A surface crowded with lysines and arginines poses an awkward problem: a binder must complement flexible, well-solvated charges while also finding something to pack against. This site, on a HEAT repeat domain-containing protein from Paenibacillaceae, was such a surface, and the binder was an 86-residue minibinder. All structures and binding effects here were model predictions, not experimental findings.

Target sequence: MKTKPNQIKADPAEPEAVDPVVELKRAASRTSDWRARQQAASELAALKAPQSAAILRRLLADDPVHPVREAAYRGLVSLGEPAQAPVRKGSVPVKGLDKIVVRVRKSLADGHSFADFKEKLKKMRLDVYDVLEGDKGAEFDGWLEEQWKASFERK

Starting binder: SLEDLDEDEKEDLAFEILYNYKEEKGEDFDAEELLNELKEAGFTFEDLSEELIYALRYFFQNYSGEEKEEFYDEDAFREYLERYFQ

The two are predicted to dock like this:
């Protein structure tokens, strides 16, 4: 539950509000900011908390963004934990991307530009935009434009 | 009415509800109000696709305004949704 109305602080007795591990676990779990997840992986490794290895293993195994998986790998190595280096996957890191692209395209007027599409994707689904940008890296714009063009051959 | 929809049509309807709700409410976005709209439309937890569950976590993290620990753990979030739909 959110704090009481309009954040009135009735009692300053709260200790330093947040355990660093809780903050880093939240950052490692943000769906819309791969750079924050990457940084959290590095900080968890440096913190050497009891929970660090488990969080890093989840990121290495499951994170859709290759740079985040690399950071998790390096963190595990620095903790002395067994880990295999991630390999870049050729698959699309977002399930259902075709449908997402079509919905974003249909939300825009006929004749819109790729730049309009890219901005609308970012506005509607920052989480999707973020993952694709992080995982595709330098190829993101060209690759996304191809997805957009292809969508005009779909309903 | 949901009984007449295939899995793809159910998913499309759920996303339509989600996006329309977000557009209508803006800053008044409330996680459980949205979930109630899905429930009133006839959705059960088993009707929620994996992509929809992922999207709901994104929207709740960024727009609901409440800080629930469940929103920051994939397994906990799934359990949160499951409890809501029981």
């Amino acid at each position: 539950m959110k704090t009481k109305p309009n954040q009135i602080k009735a009692d300053p007795a709260e200790p330093e509000a947040v355990d660093p591990v809780v903050e880093l676990k939240r950052a490692a779990s943000r769906t819309s900011d791969w750079r924050a997840r990457q940084q959290a992986a590095s900080e968890l490794a440096a913190l050497k908390a009891p929970q660090s290895a488990a969080i890093l293993r989840r990121l290495l195994a499951d994170d859709p963004v290759h740079p985040v998986r690399e950071a998790a790998y390096r963190g595990l190595v620095s903790l002395g934990e067994p880990a295999q280096a991630p390999v870049r996957k050729g698959s699309v890191p977002v399930k259902g991307l075709d449908k997402i692209v079509v919905r974003v395209r249909k939300s825009l007027a006929d004749g819109h530009s790729f730049a309009d599409f890219k901005e609308k994707l970012k506005k509607m689904r920052l989480d999707v935009y973020d993952v694709l940008e992080g995982d595709k890296g330098a190829e993101f714009d060209g690759w996304l434009e191809e997805q957009w063009k292809a969508s005009f051959e779909r309903k | 009415s949901l009984e007449d929809l295939d899995e793809d049509e159910k998913e499309d309807l759920a996303f339509e509800i989600l996006y329309n709700y977000k557009e209508e409410k803006g800053e008044d976005f409330d996680a459980e109000e949205l979930l109630n709209e899905l429930k009133e439309a006839g959705f059960t937890f088993e009707d929620l696709s994996e992509e929809l569950i992922y999207a709901l976590r994104y929207f709740f993290q960024n727009y609901s305004g409440e800080e629930k620990e469940e929103f920051y753990d994939e397994d906990a979030f799934r359990e949160y949704l499951e409890r809501y739909f029981q």

At the start, the binder's helix 1 faced target Lys99, Arg103 and Arg125, while helix 3 and the following loop covered target Arg26, Ser29 to Ser32, and Arg125 to Asp127. Each mutant was made from the best binder so far, the incumbent.

Consider arginine 57 to tyrosine, glutamate 66 to tyrosine and glutamate 74 to aspartate. Relative to the start, predicted affinity was sharply lowered. Binder Arg57 had hydrogen-bonded to the target's Ser29 backbone, while the two glutamates had made little or no contact. The mutant could not be placed reliably, leaving the cause unclear.

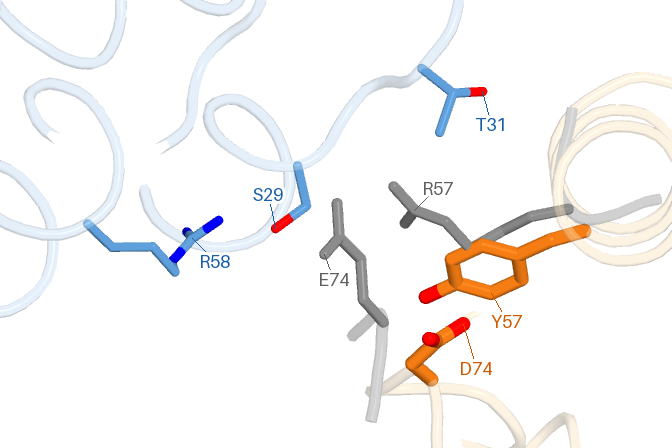
Arginine 57 to tyrosine and glutamate 74 to aspartate, old side chains gray and new ones orange, with target Ser29, Thr31 and Arg58 in blue. Dashes in these pictures mark polar contacts in a single prediction; the description keeps to bonds found in a majority of the models.

The binder with glutamate 11 to lysine, tyrosine 72 to asparagine and aspartate 73 to glycine was expected to bind far less avidly than the incumbent. The acids had paired with target Lys99 and Lys25, and the ring had rested against target Arg26 and Ser29. No dependable complex emerged; lost charge pairing and packing were both plausible causes.

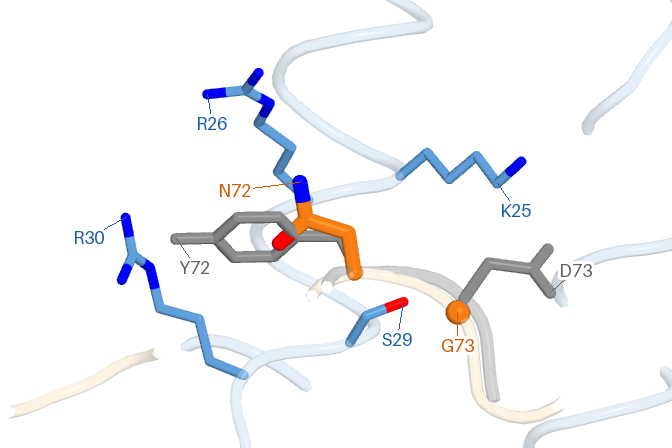
Tyrosine 72 to asparagine and aspartate 73 to glycine, overlaid on the earlier pose near target Lys25, Arg26 and Ser29.

Tyrosine 19 to phenylalanine, glutamate 51 to aspartate and phenylalanine 71 to tyrosine gave a large predicted gain in affinity. Without its hydroxyl, ring 19 gave up a hydrogen bond to target Arg125, kept Arg103 and reached Val104, Ser107 and Met124, suggesting a better nonpolar fit. Binder Phe15 now met target Arg125, and binder Asp51 leaned on target Lys95. Binder Tyr71 made no lasting contact, and Glu11 lost its salt bridge. All three edits were carried forward.

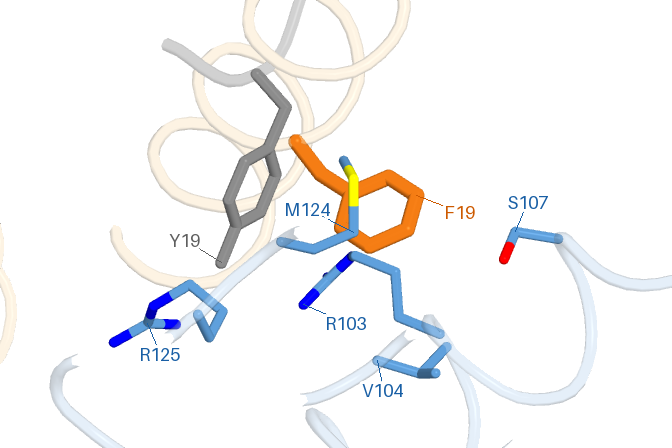
Tyrosine 19 to phenylalanine, with target Arg103, Val104, Ser107, Met124 and Arg125.

With leucine 18 to glutamine, glutamine 61 to serine and glutamate 69 to tyrosine installed, the binder was modelled as far inferior. Binder Leu18 had only grazed the target, but Gln61 had bonded to the backbone of target Ser29 and Thr31, and Glu69 had paired with target Arg26. Serine was perhaps too short and tyrosine lacked the charge, though no reliable pose was available to check.

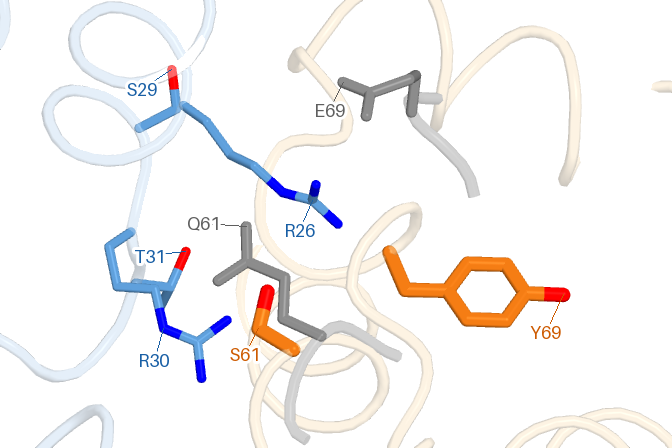
Glutamine 61 to serine and glutamate 69 to tyrosine, overlaid on the earlier pose near target Arg26, Ser29 and Thr31.

Against the incumbent, phenylalanine 19 to aspartate, lysine 22 to glycine and tyrosine 58 to asparagine lowered computed affinity. Binder Asp19 traded broad packing for a salt bridge to target Arg103, Gly22 lost touch with target Met124, and Asn58 hydrogen-bonded to target Thr31. The new polar contacts apparently did not repay the lost bulk.

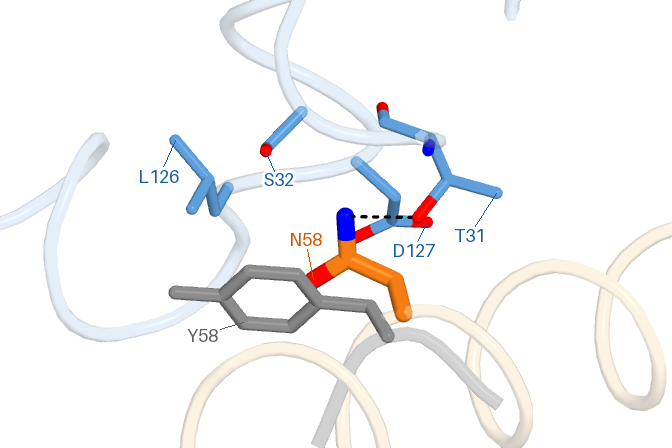
Tyrosine 58 to asparagine, with target Thr31, Ser32, Leu126 and Asp127.

As a result of leucine 34 to isoleucine, tyrosine 63 to phenylalanine and glutamate 67 to aspartate, predicted affinity decreased. The first two positions had no stable target contact before or after. Binder Asp67 kept the salt bridge to target Arg26 but no longer packed against it, a possible cost of the shorter chain.

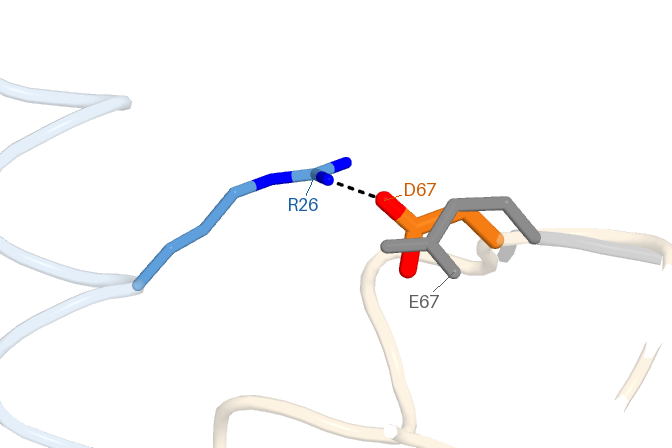
Glutamate 67 to aspartate, beside target Arg26.

Take leucine 18 to tyrosine, glutamate 23 to lysine and tyrosine 58 to histidine. Modelled affinity fell far below the incumbent's. Binder Tyr18 bonded to the target's Met124 backbone and His58 to target Ser32, but position 23 lost its salt bridge to target Lys120. Putting a positive charge near that lysine probably hurt.

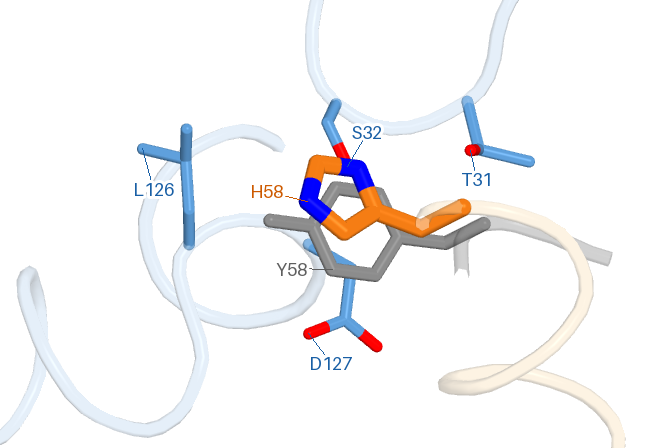
Tyrosine 58 to histidine, with target Ser32, Leu126 and Asp127.

The binder with tyrosine 54 to serine, arginine 57 to methionine and glutamate 74 to proline was expected to bind more avidly. Binder Met57 took over packing against target Thr31 from position 54, while Pro74 made no persistent contact. Binder Glu11 regained target Lys99, and Phe15 and Lys22 added packing against target Arg103 and Lys123. Removing an arginine near a basic surface may have helped, but no edit was isolated. This mutant became the incumbent.

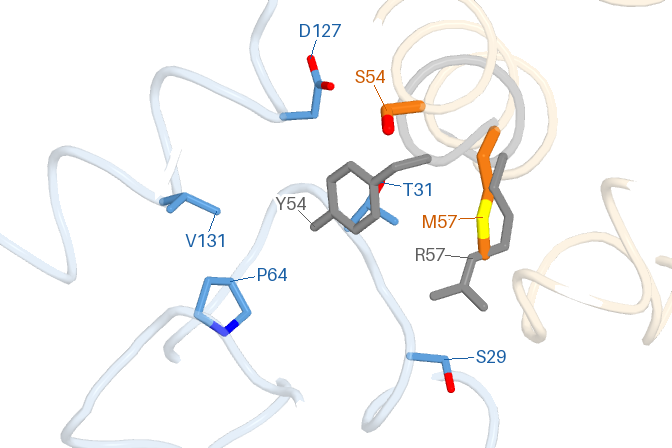
Tyrosine 54 to serine and arginine 57 to methionine, with target Ser29, Thr31 and Asp127.

Glutamine 61 to histidine, glutamate 67 to valine and tyrosine 72 to phenylalanine gave a large predicted loss in affinity. Binder Gln61 and Tyr72 had hydrogen-bonded along target Ser29 to Thr31, and Glu67 had lain against target Arg26. The edits probably disturbed that network, although the mutant's placement was uncertain.

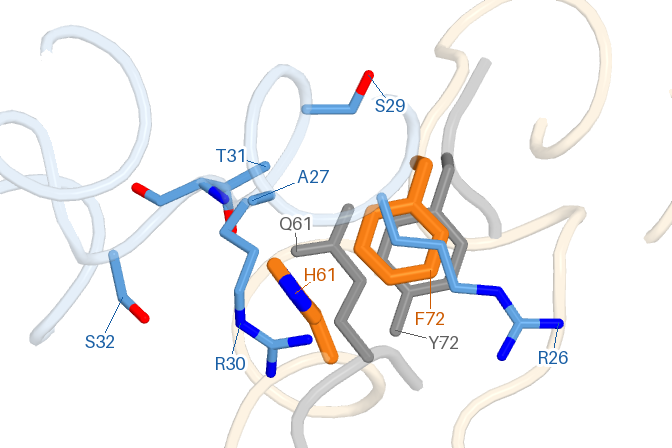
Glutamine 61 to histidine and tyrosine 72 to phenylalanine, overlaid on the earlier pose near target Arg26, Ser29, Arg30 and Thr31.

With glutamate 67 to valine alone installed, the binder was modelled as much inferior. The short, uncharged valine only brushed target Arg26, and binder Phe19 lost target Arg103, Val104 and Ser107. The loop seemed to influence how helix 1 was seated.

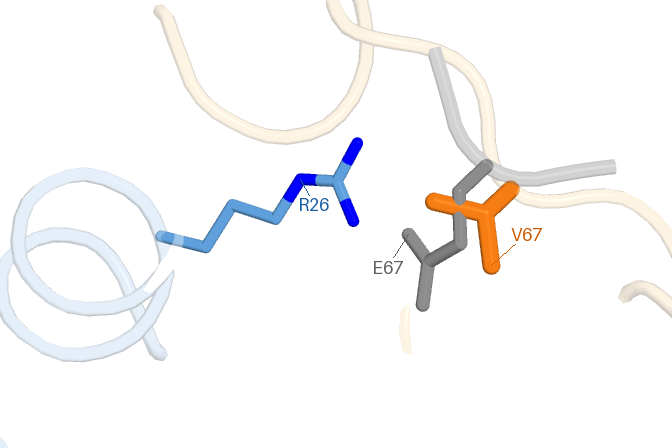
Glutamate 67 to valine, beside target Arg26.

With the incumbent as baseline, glutamate 23 to tyrosine greatly lowered predicted affinity. The glutamate had bridged target Lys120 and Lys123 and touched Met124. A neutral ring could not replace that pairing, which may explain why no convincing complex formed.

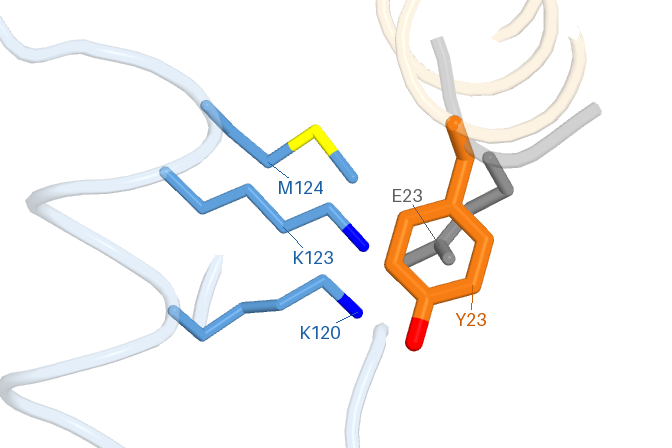
Glutamate 23 to tyrosine, overlaid on the earlier pose near target Lys120, Lys123 and Met124.

As a result of phenylalanine 59 to tyrosine, computed affinity increased. The phenylalanine had scarcely reached target Met124, whereas tyrosine hydrogen-bonded to its backbone. The added hydroxyl apparently found a partner without sacrificing the ring, and the edit was kept.

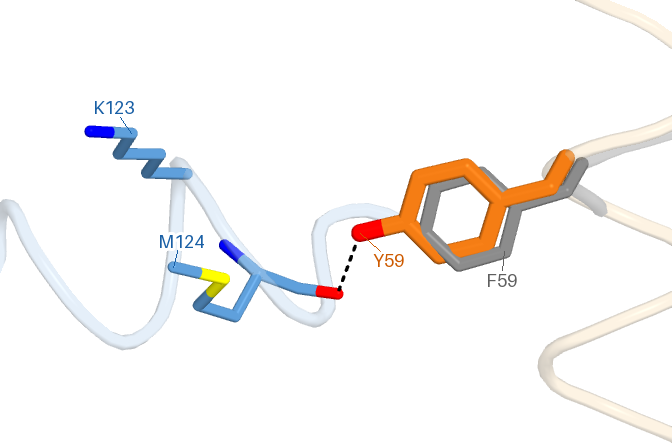
Phenylalanine 59 to tyrosine, with target Lys123 and Met124.

Consider glutamate 69 to aspartate. Relative to the incumbent, predicted affinity was lowered. Both acids formed a salt bridge with target Arg26, so the contacts did not explain the difference; glutamate's reach may have allowed better geometry.

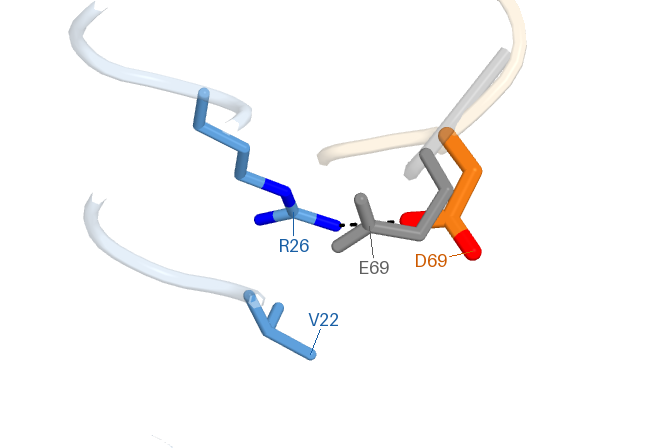
Glutamate 69 to aspartate, with target Val22 and Arg26.

The binder with aspartate 12 to tyrosine, aspartate 51 to glutamate and tyrosine 58 to aspartate was expected to bind far less avidly. Binder positions 12 and 51 lost their salt bridges to target Arg103 and Arg125, and position 58 left target Leu126 and Asp127 for Thr31. The pose shifted, and binder Glu11 lost its salt bridges too. Repulsion between binder Asp58 and target Asp127 may have contributed.

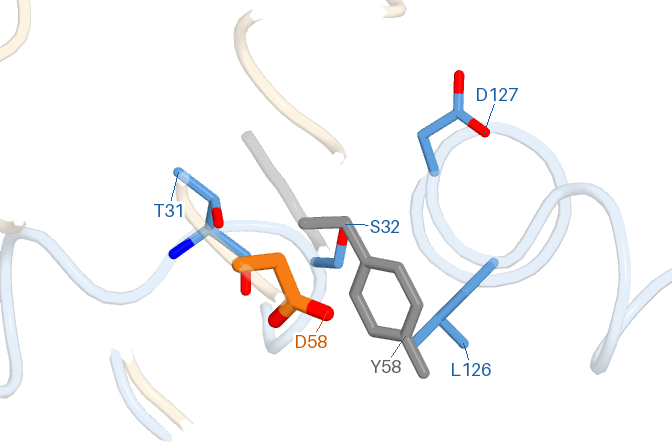
Tyrosine 58 to aspartate, with target Thr31, Ser32, Leu126 and Asp127.

Phenylalanine 19 to histidine gave a large computed loss in affinity. The smaller, more polar ring abandoned target Arg103, Val104, Ser107 and Met124 and merely skimmed Lys120. Binder Lys22 and Glu23 lost contacts as well, suggesting that the phenylalanine had anchored its neighbours.

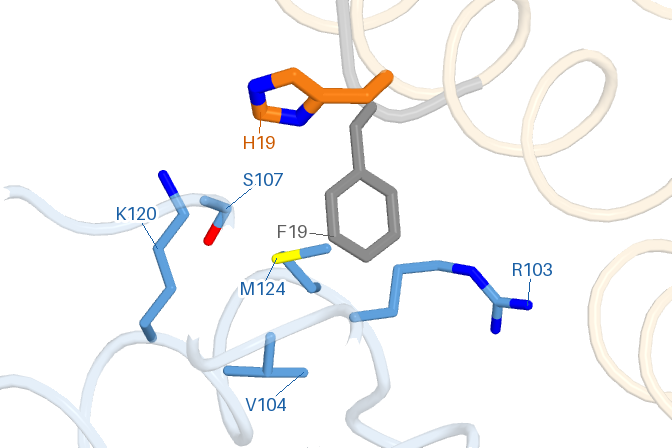
Phenylalanine 19 to histidine, with target Arg103, Val104, Ser107, Lys120 and Met124.

With phenylalanine 19 to tyrosine installed, the binder was predicted to be far inferior. The ring retained only target Met124, and binder Phe15, Lys22 and Glu23 each lost a contact. This reversion isolated the hydroxyl, which presumably was too polar or bulky for the spot phenylalanine had occupied.

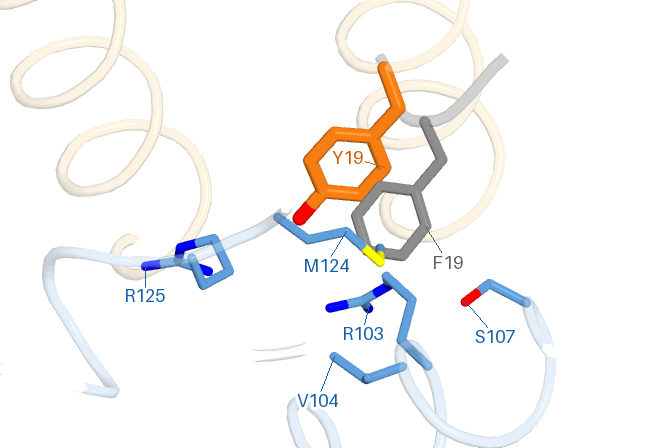
Phenylalanine 19 to tyrosine, with target Arg103, Val104, Ser107 and Met124.

Against the incumbent, tyrosine 72 to aspartate greatly lowered modelled affinity. Aspartate gained a salt bridge to target Arg26 and held on to Ser29, but gave up packing against target Arg26 and Arg30 and the hydrogen bond to Arg30. Binder Phe19 also slipped off target Val104 and Ser107. These arginines seemed better served by a ring lying along them than by another charge.

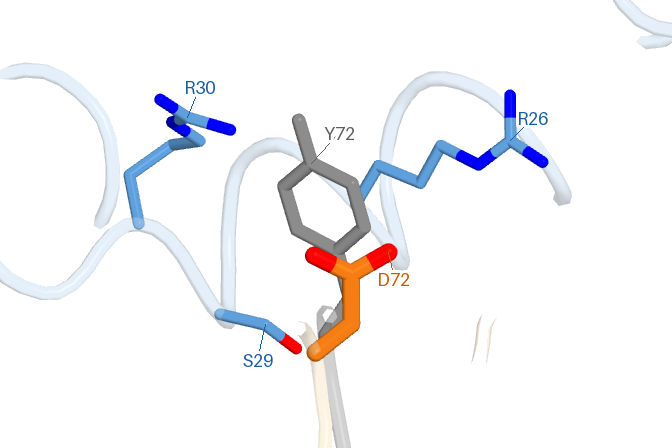
Tyrosine 72 to aspartate, with target Arg26, Ser29 and Arg30.

The best design overall carried Phe19, Asp51, Ser54, Met57, Tyr59, Tyr71 and Pro74. It was predicted to bind far better than the start, with a confidently modelled interface.

Final binder: SLEDLDEDEKEDLAFEILFNYKEEKGEDFDAEELLNELKEAGFTFEDLSEDLISALMYYFQNYSGEEKEEYYDPDAFREYLERYFQ

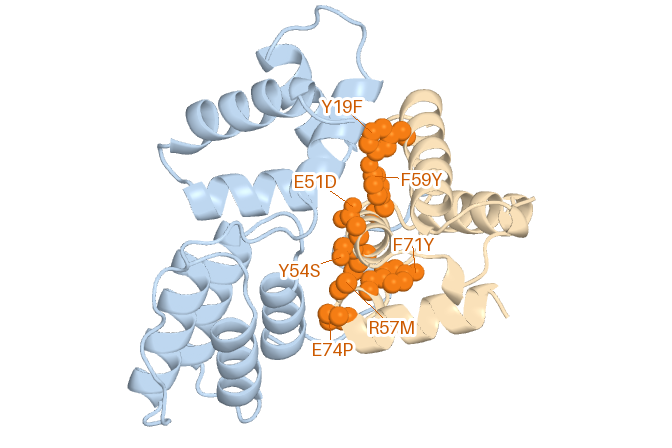
The final complex, target pale blue and binder pale orange, with side chains that differ from the start as orange spheres.

For this target, the predictions favored a nonpolar anchor flanked by acids. On binder helix 1, that meant phenylalanine at 19 against target Arg103, Val104, Ser107 and Met124, supported by Phe15 and Lys22. Binder acids at 8, 11 and 12 met target Lys99 and Arg103, and glutamate at 23 met target Lys120 and Lys123.

On helix 3, they favored tyrosine at 59, bonded to the target's Met124 backbone. Binder Asp51 paired with target Arg125, Met57 and Tyr58 supplied packing, and Gln61 bonded along target Ser29 to Thr31, although these four were never edited alone. In the binder's loop, the preference was for full-length glutamates at 67 and 69 and tyrosine at 72, surrounding target Arg26 and Arg30.

The predictions argued against polar side chains at 19, shortening either loop glutamate, removing the charge at 23 or 67, and trading the ring at 72 for a salt bridge, however inviting the basic surface looked.